The starting design, a 94-residue minibinder, sat with its second and third helices against a helical patch of its target, a DUF6980 domain-containing protein, while the loop between them ran along a target strand.

Target sequence: MSDEPPHMCEGMARALADLDVPVLYFDRFREYSIRVEDGGSASLAIEYCPFCGIELPSSLRVQWFDRLDQLGLEPESSALPLDLRTGAWWRRPPEPSGR

Starting binder sequence: NNYYDKEVDPEDLKFYLELIKRVFREHGVEVDDKSIIKLARRLAFYFENLPYSYSLSYELIEFFLEKAGVPEEKIDEVADILNEALIEYIRRKR

Modelled complex:
């Protein structure tokens, strides 16, 4: 039901809710990062929570593109399954092929 | 904010294609045109249609080069050159 980040200590929750704090979470890739304030959209992925110190779940960006290869799809494809447009794809087991 | 609906800018795709072809030629990398086009589309999607990560861009480019058929012994050098050029290009567009 909820698409909340897998790690949400009090510090992280406050930071993600505060537009003035440049901590980001991208649910499609299960990725925590720090925004780079260079006028663009770049970020720096983080491996540990800066507030409570635990190791964060790793980013799934490479796995997302690997999944596209397995499906024979390009990222801009109109046939991209809805699950791959959100974090649903990593919250669920892969679907069986063709059956 | 639905980045998935944004089309790839043709000027960006042209830049990526030209960059990839030049770097591959200069380093003796021979892969078919279909693989070069796929690589360019992946770079365009990653750098233009999503918030991207400087700390992850090198790893992703290495993954893309491996899947495009670039020989293992050339991946590190080519990825470094592409990563630097792509980050510079993206920063100039801000």
């Amino acid at each position: 039901m909820s698409d909340e980040p897998p790690h949400m200590c009090e510090g992280m929750a406050r930071a993600l809710a505060d537009l003035d704090v440049p901590v980001l979470y991208f649910d499609r890739f299960r990725e925590y990062s720090i925004r780079v304030e260079d006028g663009g959209s770049a970020s720096l992925a983080i491996e540990y929570c800066p507030f409570c110190g635990i190791e964060l779940p790793s980013s799934l960006r490479v796995q997302w593109f690997d999944r596209l290869d397995q499906l024979g799809l390009e990222p801009e494809s109109s046939a991209l399954p809805l699950d791959l447009r959100t974090g649903a794809w990593w919250r669920r087991p892969p679907e069986p092929s063709g059956r | 904010n639905n980045y998935y609906d944004k089309e790839v800018d043709p000027e960006d795709l042209k830049f990526y294609l030209e960059l990839i072809k030049r770097v591959f030629r200069e380093h003796g990398v021979e892969v078919d045109d279909k693989s070069i086009i796929k690589l360019a589309r992946r770079l365009a999607f990653y750098f233009e249609n999503l918030p991207y990560s400087y700390s992850l861009s090198y790893e992703l480019i290495e993954f893309f080069l491996e899947k495009a058929g670039v020989p293992e012994e050339k991946i590190d050098e080519v990825a470094d050159i592409l990563n630097e050029a792509l980050i510079e290009y993206i920063r100039r567009k801000r």

The binder's F45, L60, F63 and F64 gathered around target F65. Nearby, binder K38, R41, R42 and K67 formed salt bridges with acidic target residues, and binder Y52 and Y54 paired backbone to backbone with target S43. All structures and binding effects here were computed rather than measured, and may be mistaken. Below, residues belong to the binder unless marked as the target's.

Step 1 introduced Y46N, and the predicted verdict was stabilizing for binding. In helix 2, the tyrosine had rested against target R61. The smaller asparagine hydrogen-bonded to that arginine and touched target F65, suggesting that a short polar group suited the site. Although R91 lost its salt bridge to target D38, the edit was carried forward.

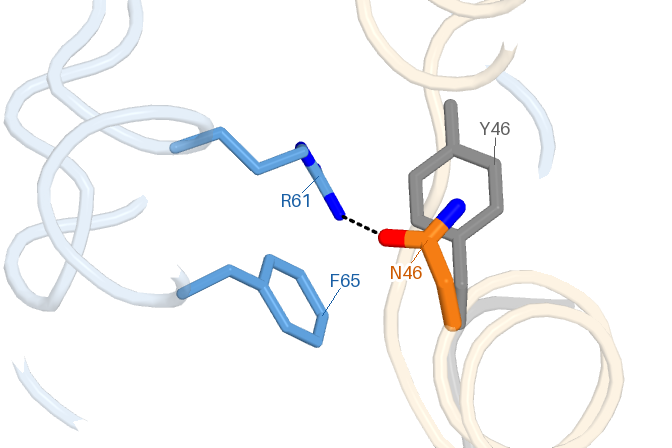
Y46N beside target R61 and F65, with the old side chain gray, the new one orange and target residues blue. Only one of the repeated predictions is pictured each time, with dashes for its possible hydrogen bonds; the text goes by what most predictions agree on, which may be fewer bonds.

In step 2, the affinity of the R42Q, S53L, L60A and K67M variant was estimated to be far below that of the best design so far. It could not be placed reliably on the target. Possible causes included removing the charges that paired with target D69 and D66, and shortening the leucine that covered target R61, V62 and F65.

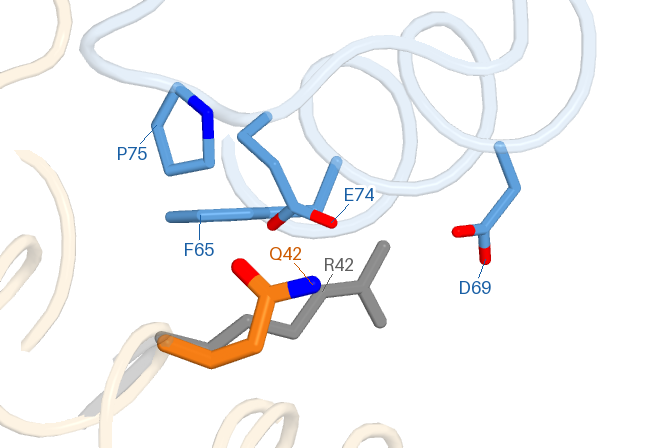
R42Q, laid onto the earlier pose, near target F65, D69, E74 and P75.

Step 3's edits, K6L, F45Y, E59M and K67Y, were expected to make the binder bind much worse. Its position became uncertain. K6 and E59 had only grazed the target, so suspicion fell more on adding a hydroxyl to the ring beside target W64, P75 and E76, or on giving up K67's salt bridge.

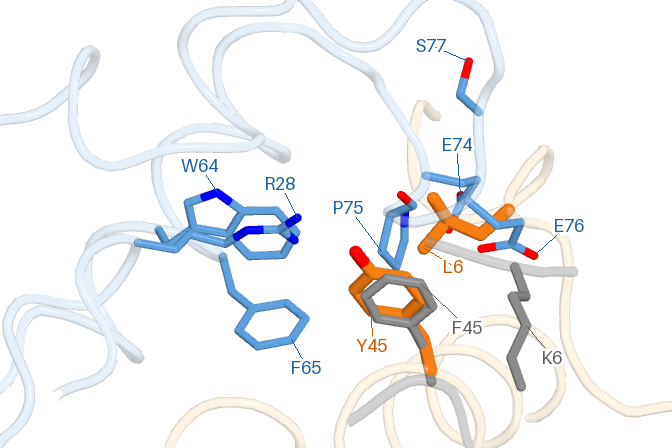
F45Y and K6L, overlaid on the earlier pose, with target residues including R28, W64, P75 and E76.

In step 4, L56A and K67L rendered the modelled binder far less potent at binding, with no dependable docking position. Both lay in helix 3, where L56 had leaned on target E31 and A45, and K67 had paired with target D66. Alanine offers less surface and leucine no charge, so either edit could have been responsible.

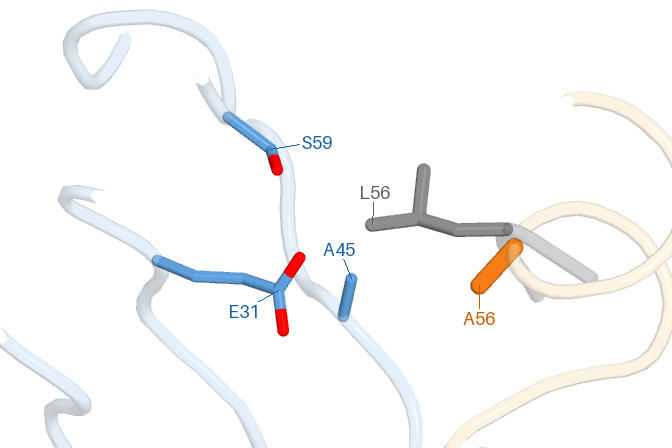
L56A, placed on the earlier pose, beside target E31, A45 and S59.

Step 5 combined R41A, L50M, Y54L and F63L, which were predicted to weaken binding greatly. No clear binding arrangement emerged. The edits removed the arginine paired with target E76, the tyrosine hydrogen-bonded to target D38 and the ring against target V62, F65 and D66. Any effect of methionine near target F29 was obscured.

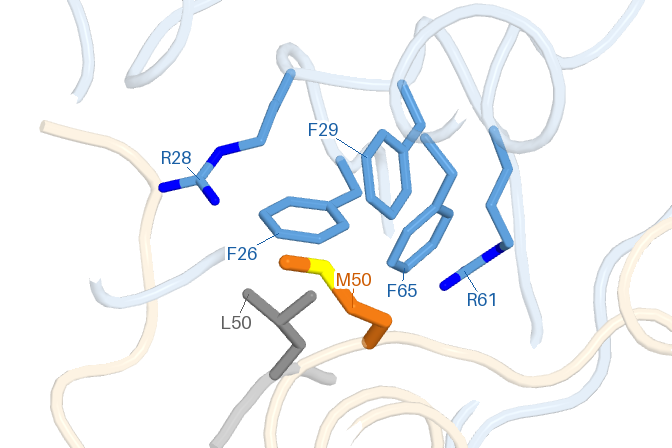
L50M among target F26, R28, F29, R61 and F65.

In step 6, R42Q, E48A, Y52N and S55K produced much looser predicted binding than the best design so far. The new contacts could not be resolved. E48 had made no lasting contact, whereas R42 had paired with target D69, and Y52 and S55 had hydrogen-bonded to target S43 and A45. Losing the charge pair or disturbing the strand contacts may have mattered.

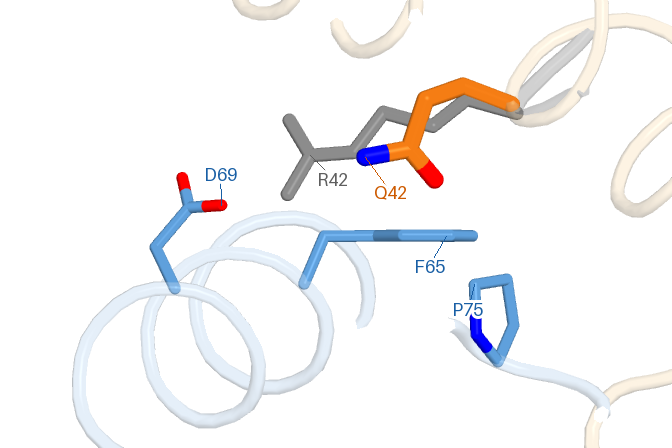
R42Q, superimposed on the earlier pose, with target F65, D69 and P75.

Step 7 brought L50F and Q in place of the terminal arginine (R94Q), together computed to stabilize binding. In the central loop, L50 had touched target F29, while phenylalanine also reached target F26 and R28, plausibly because a broad ring fitted this aromatic patch. Q94 traded a salt bridge with target D38 for contact with target G40.

Elsewhere, V8 met target E76, and R42 took over from N46 against target F65, while Y54 and S55 lost hydrogen bonds to target D38 and A45. Both edits were kept, though their shares of the gain were unknown.

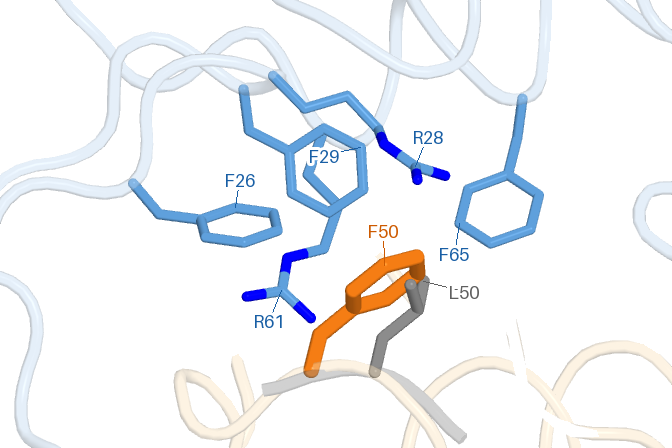
L50F with target F26, R28, F29, R61 and F65.

For step 8's variant, carrying V8R, K38H, F50D and Y54N, estimated affinity was far lower, and the fit to the target was indeterminate. Aspartate was probably a poor substitute for a ring among aromatic residues. However, the edits also replaced K38, the partner of target D69, and Y54, which had lain against target L44.

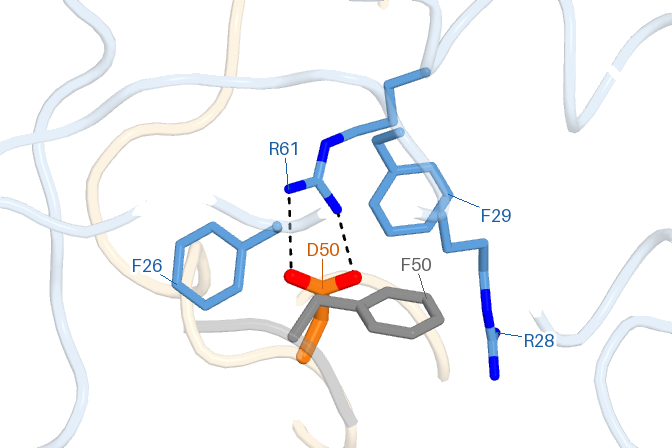
F50D facing target F26, R28, F29 and R61.

In step 9, R91H was predicted to make the binder bind about as well as before. Arginine and histidine alike only brushed target D38 from helix 4, consistent with a position that contributed little. The edit was not retained.

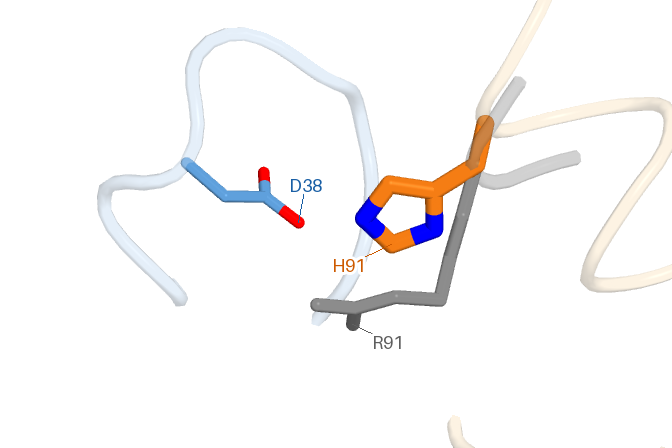
R91H next to target D38.

Step 10's R41H, F45I, Y52N and Y54M were expected to leave a much less potent binder. No trustworthy complex was obtained. Three aromatic side chains disappeared at once, including those against target W64 and L44, and the usually neutral histidine was unlikely to reproduce R41's salt bridge with target E76.

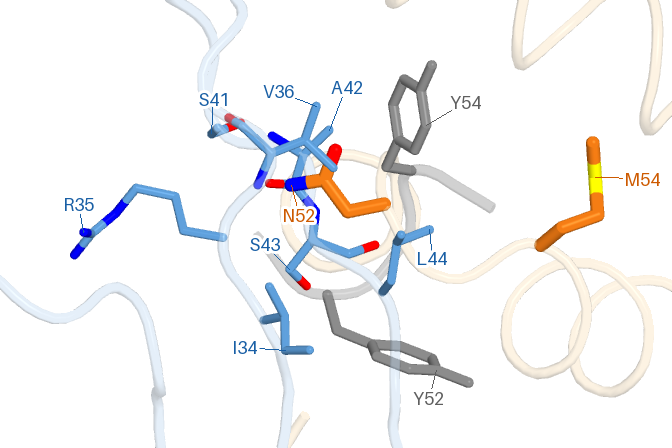
Y52N and Y54M, laid onto the earlier pose, with target residues including V36, A42, S43 and L44.

In step 11, V8M, R41H, P51Q and Q94Y were predicted to weaken binding sharply, leaving the binder's placement in doubt. The arginine facing target E76 was again replaced. P51 had scarcely contacted target S41 and S43, but proline restricts the backbone and may have held the loop in shape.

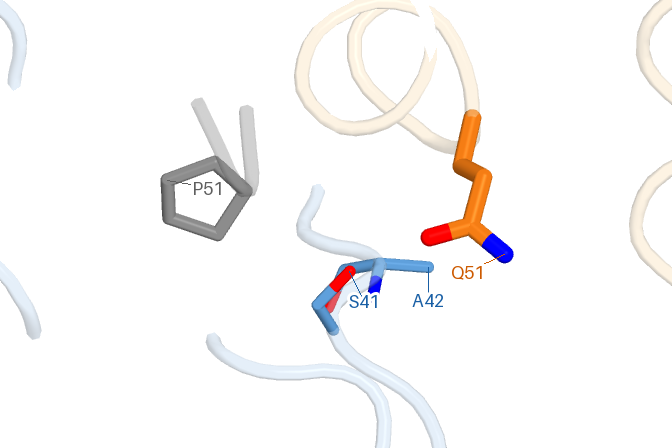
P51Q, overlaid on the earlier pose, near target S41 and A42.

Step 12 paired N46W with L60W and gave far looser computed binding, without a well-defined complex. Both original residues had contacted target R61, and L60 had also fitted against target V62 and F65. Two bulky tryptophans may have overcrowded this part of the interface.

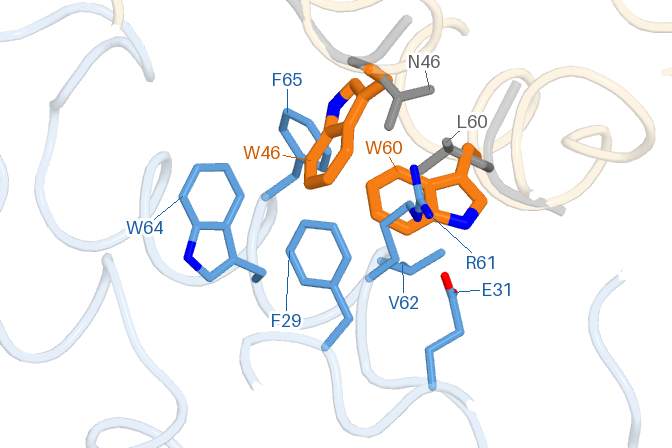
L60W and N46W, set on the earlier pose, with target residues including R61, V62, W64 and F65.

Step 13 made the single edit E59L, predicted to be destabilizing for binding. The helix 3 glutamate had lain against target V62, but leucine found no steady partner. L60 also lost contact with target R61, although F50 gained target W64. Greater hydrophobicity apparently did not ensure a better fit, and E59 stayed.

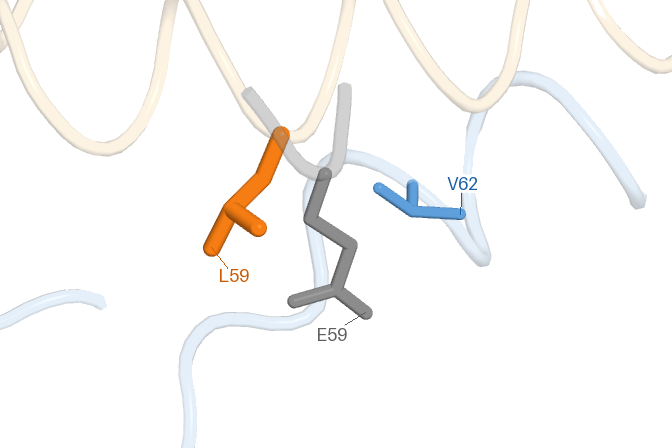
E59L beside target V62.

In step 14, the D5R, Y52W, S55D and L56H variant had a higher estimated affinity than the best design so far. W52 kept a backbone hydrogen bond to target S43, added backbone pairing there, hydrogen-bonded to target S41 and covered target S41 and A42. L56 had by then lost steady contact, whereas histidine hydrogen-bonded to target E31 and touched target A45 and S59. Rings that can both pack and donate hydrogen bonds plausibly suited this partly polar surface.

D55 only skimmed target A45, and R5 gave up D5's salt bridges to target R28 and R85. Target W64 switched from binder F45 to F50, and V8 left target E76. All four edits were carried forward.

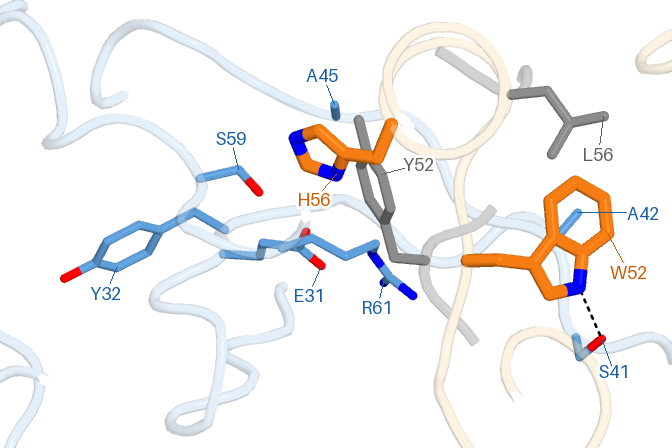
Y52W and L56H with target residues including E31, S41, A42, A45 and S59.

Step 15's K6Y, W52L, H56S and L60Y made the binder bind far worse in the prediction, and no reliable orientation was found. Leucine and serine removed the rings that had engaged target S41 and E31, while tyrosine may have been too large for L60's place beside target V62 and F65.

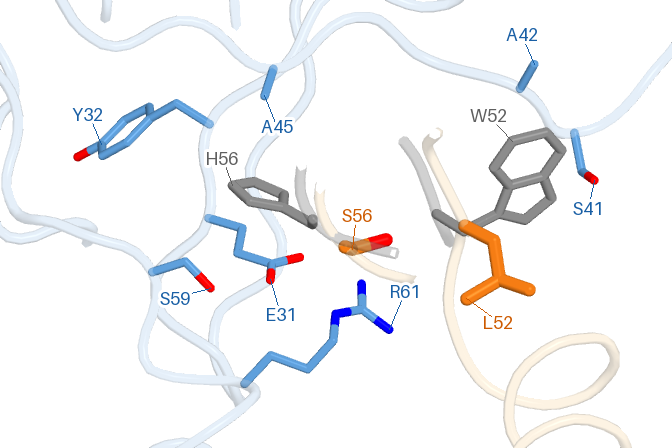
W52L and H56S, superimposed on the earlier pose, near target E31, S41, A42, A45 and S59.

In step 16, R5M and D55K were predicted to render the binder more potent at binding than the best design so far. Near the start of helix 3, aspartate had hardly reached target A45. Lysine lay along target A45 and E47 and formed a salt bridge with the latter, although H56 lost contact with target A45. M5 only grazed target R28, so the new charge pair was the likelier explanation, though it was not tested alone. Both edits were kept.

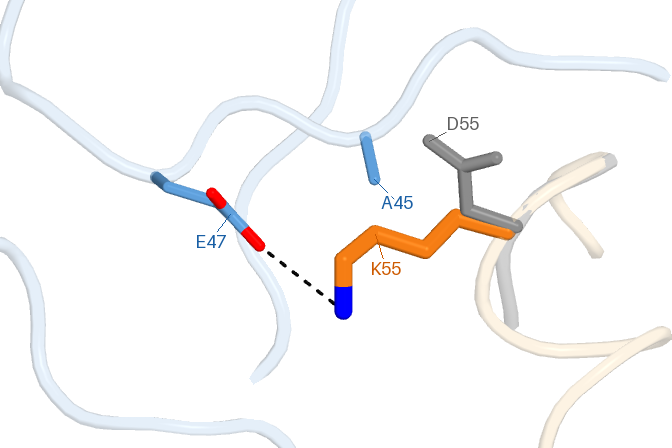
D55K beside target A45 and E47.

The design from step 16 was the best overall, predicted to bind far better than the start. It carried D5M, Y46N, L50F, Y52W, S55K, L56H and R94Q, and its interface was modelled with confidence.

Final binder sequence: NNYYMKEVDPEDLKFYLELIKRVFREHGVEVDDKSIIKLARRLAFNFENFPWSYKHSYELIEFFLEKAGVPEEKIDEVADILNEALIEYIRRKQ

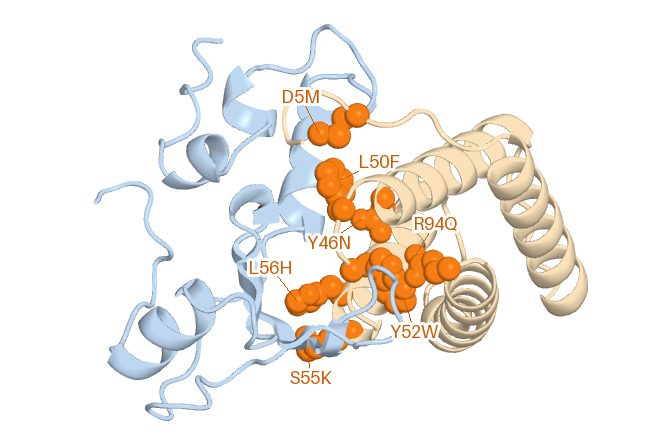
The whole final complex, with the target pale blue, the binder pale orange and side chains that differ from the start as orange spheres.

Taken together, the predictions favored a hydrophobic center: L60, F63 and F64 around target F65, F45 on target P75, and F50 against target F26, F29 and W64. Around it, they favored positive side chains facing the target's acids, with K38 and R42 at target D69, R41 at target E76, K55 at target E47 and K67 at target D66. They also favored a small hydrogen-bonding residue, N46, at target R61, and hydrogen-bonding rings, W52 and H56, at target S41 and E31, with the loop backbone paired to target S43.

The predictions argued against leucine in place of E59 and against tryptophans at both 46 and 60. Every variant that replaced R41, Y54, L60 or K67, or put a nonaromatic residue at 52, also fared far worse. Those edits always came with others, so they suggested positions to preserve without proving any one essential.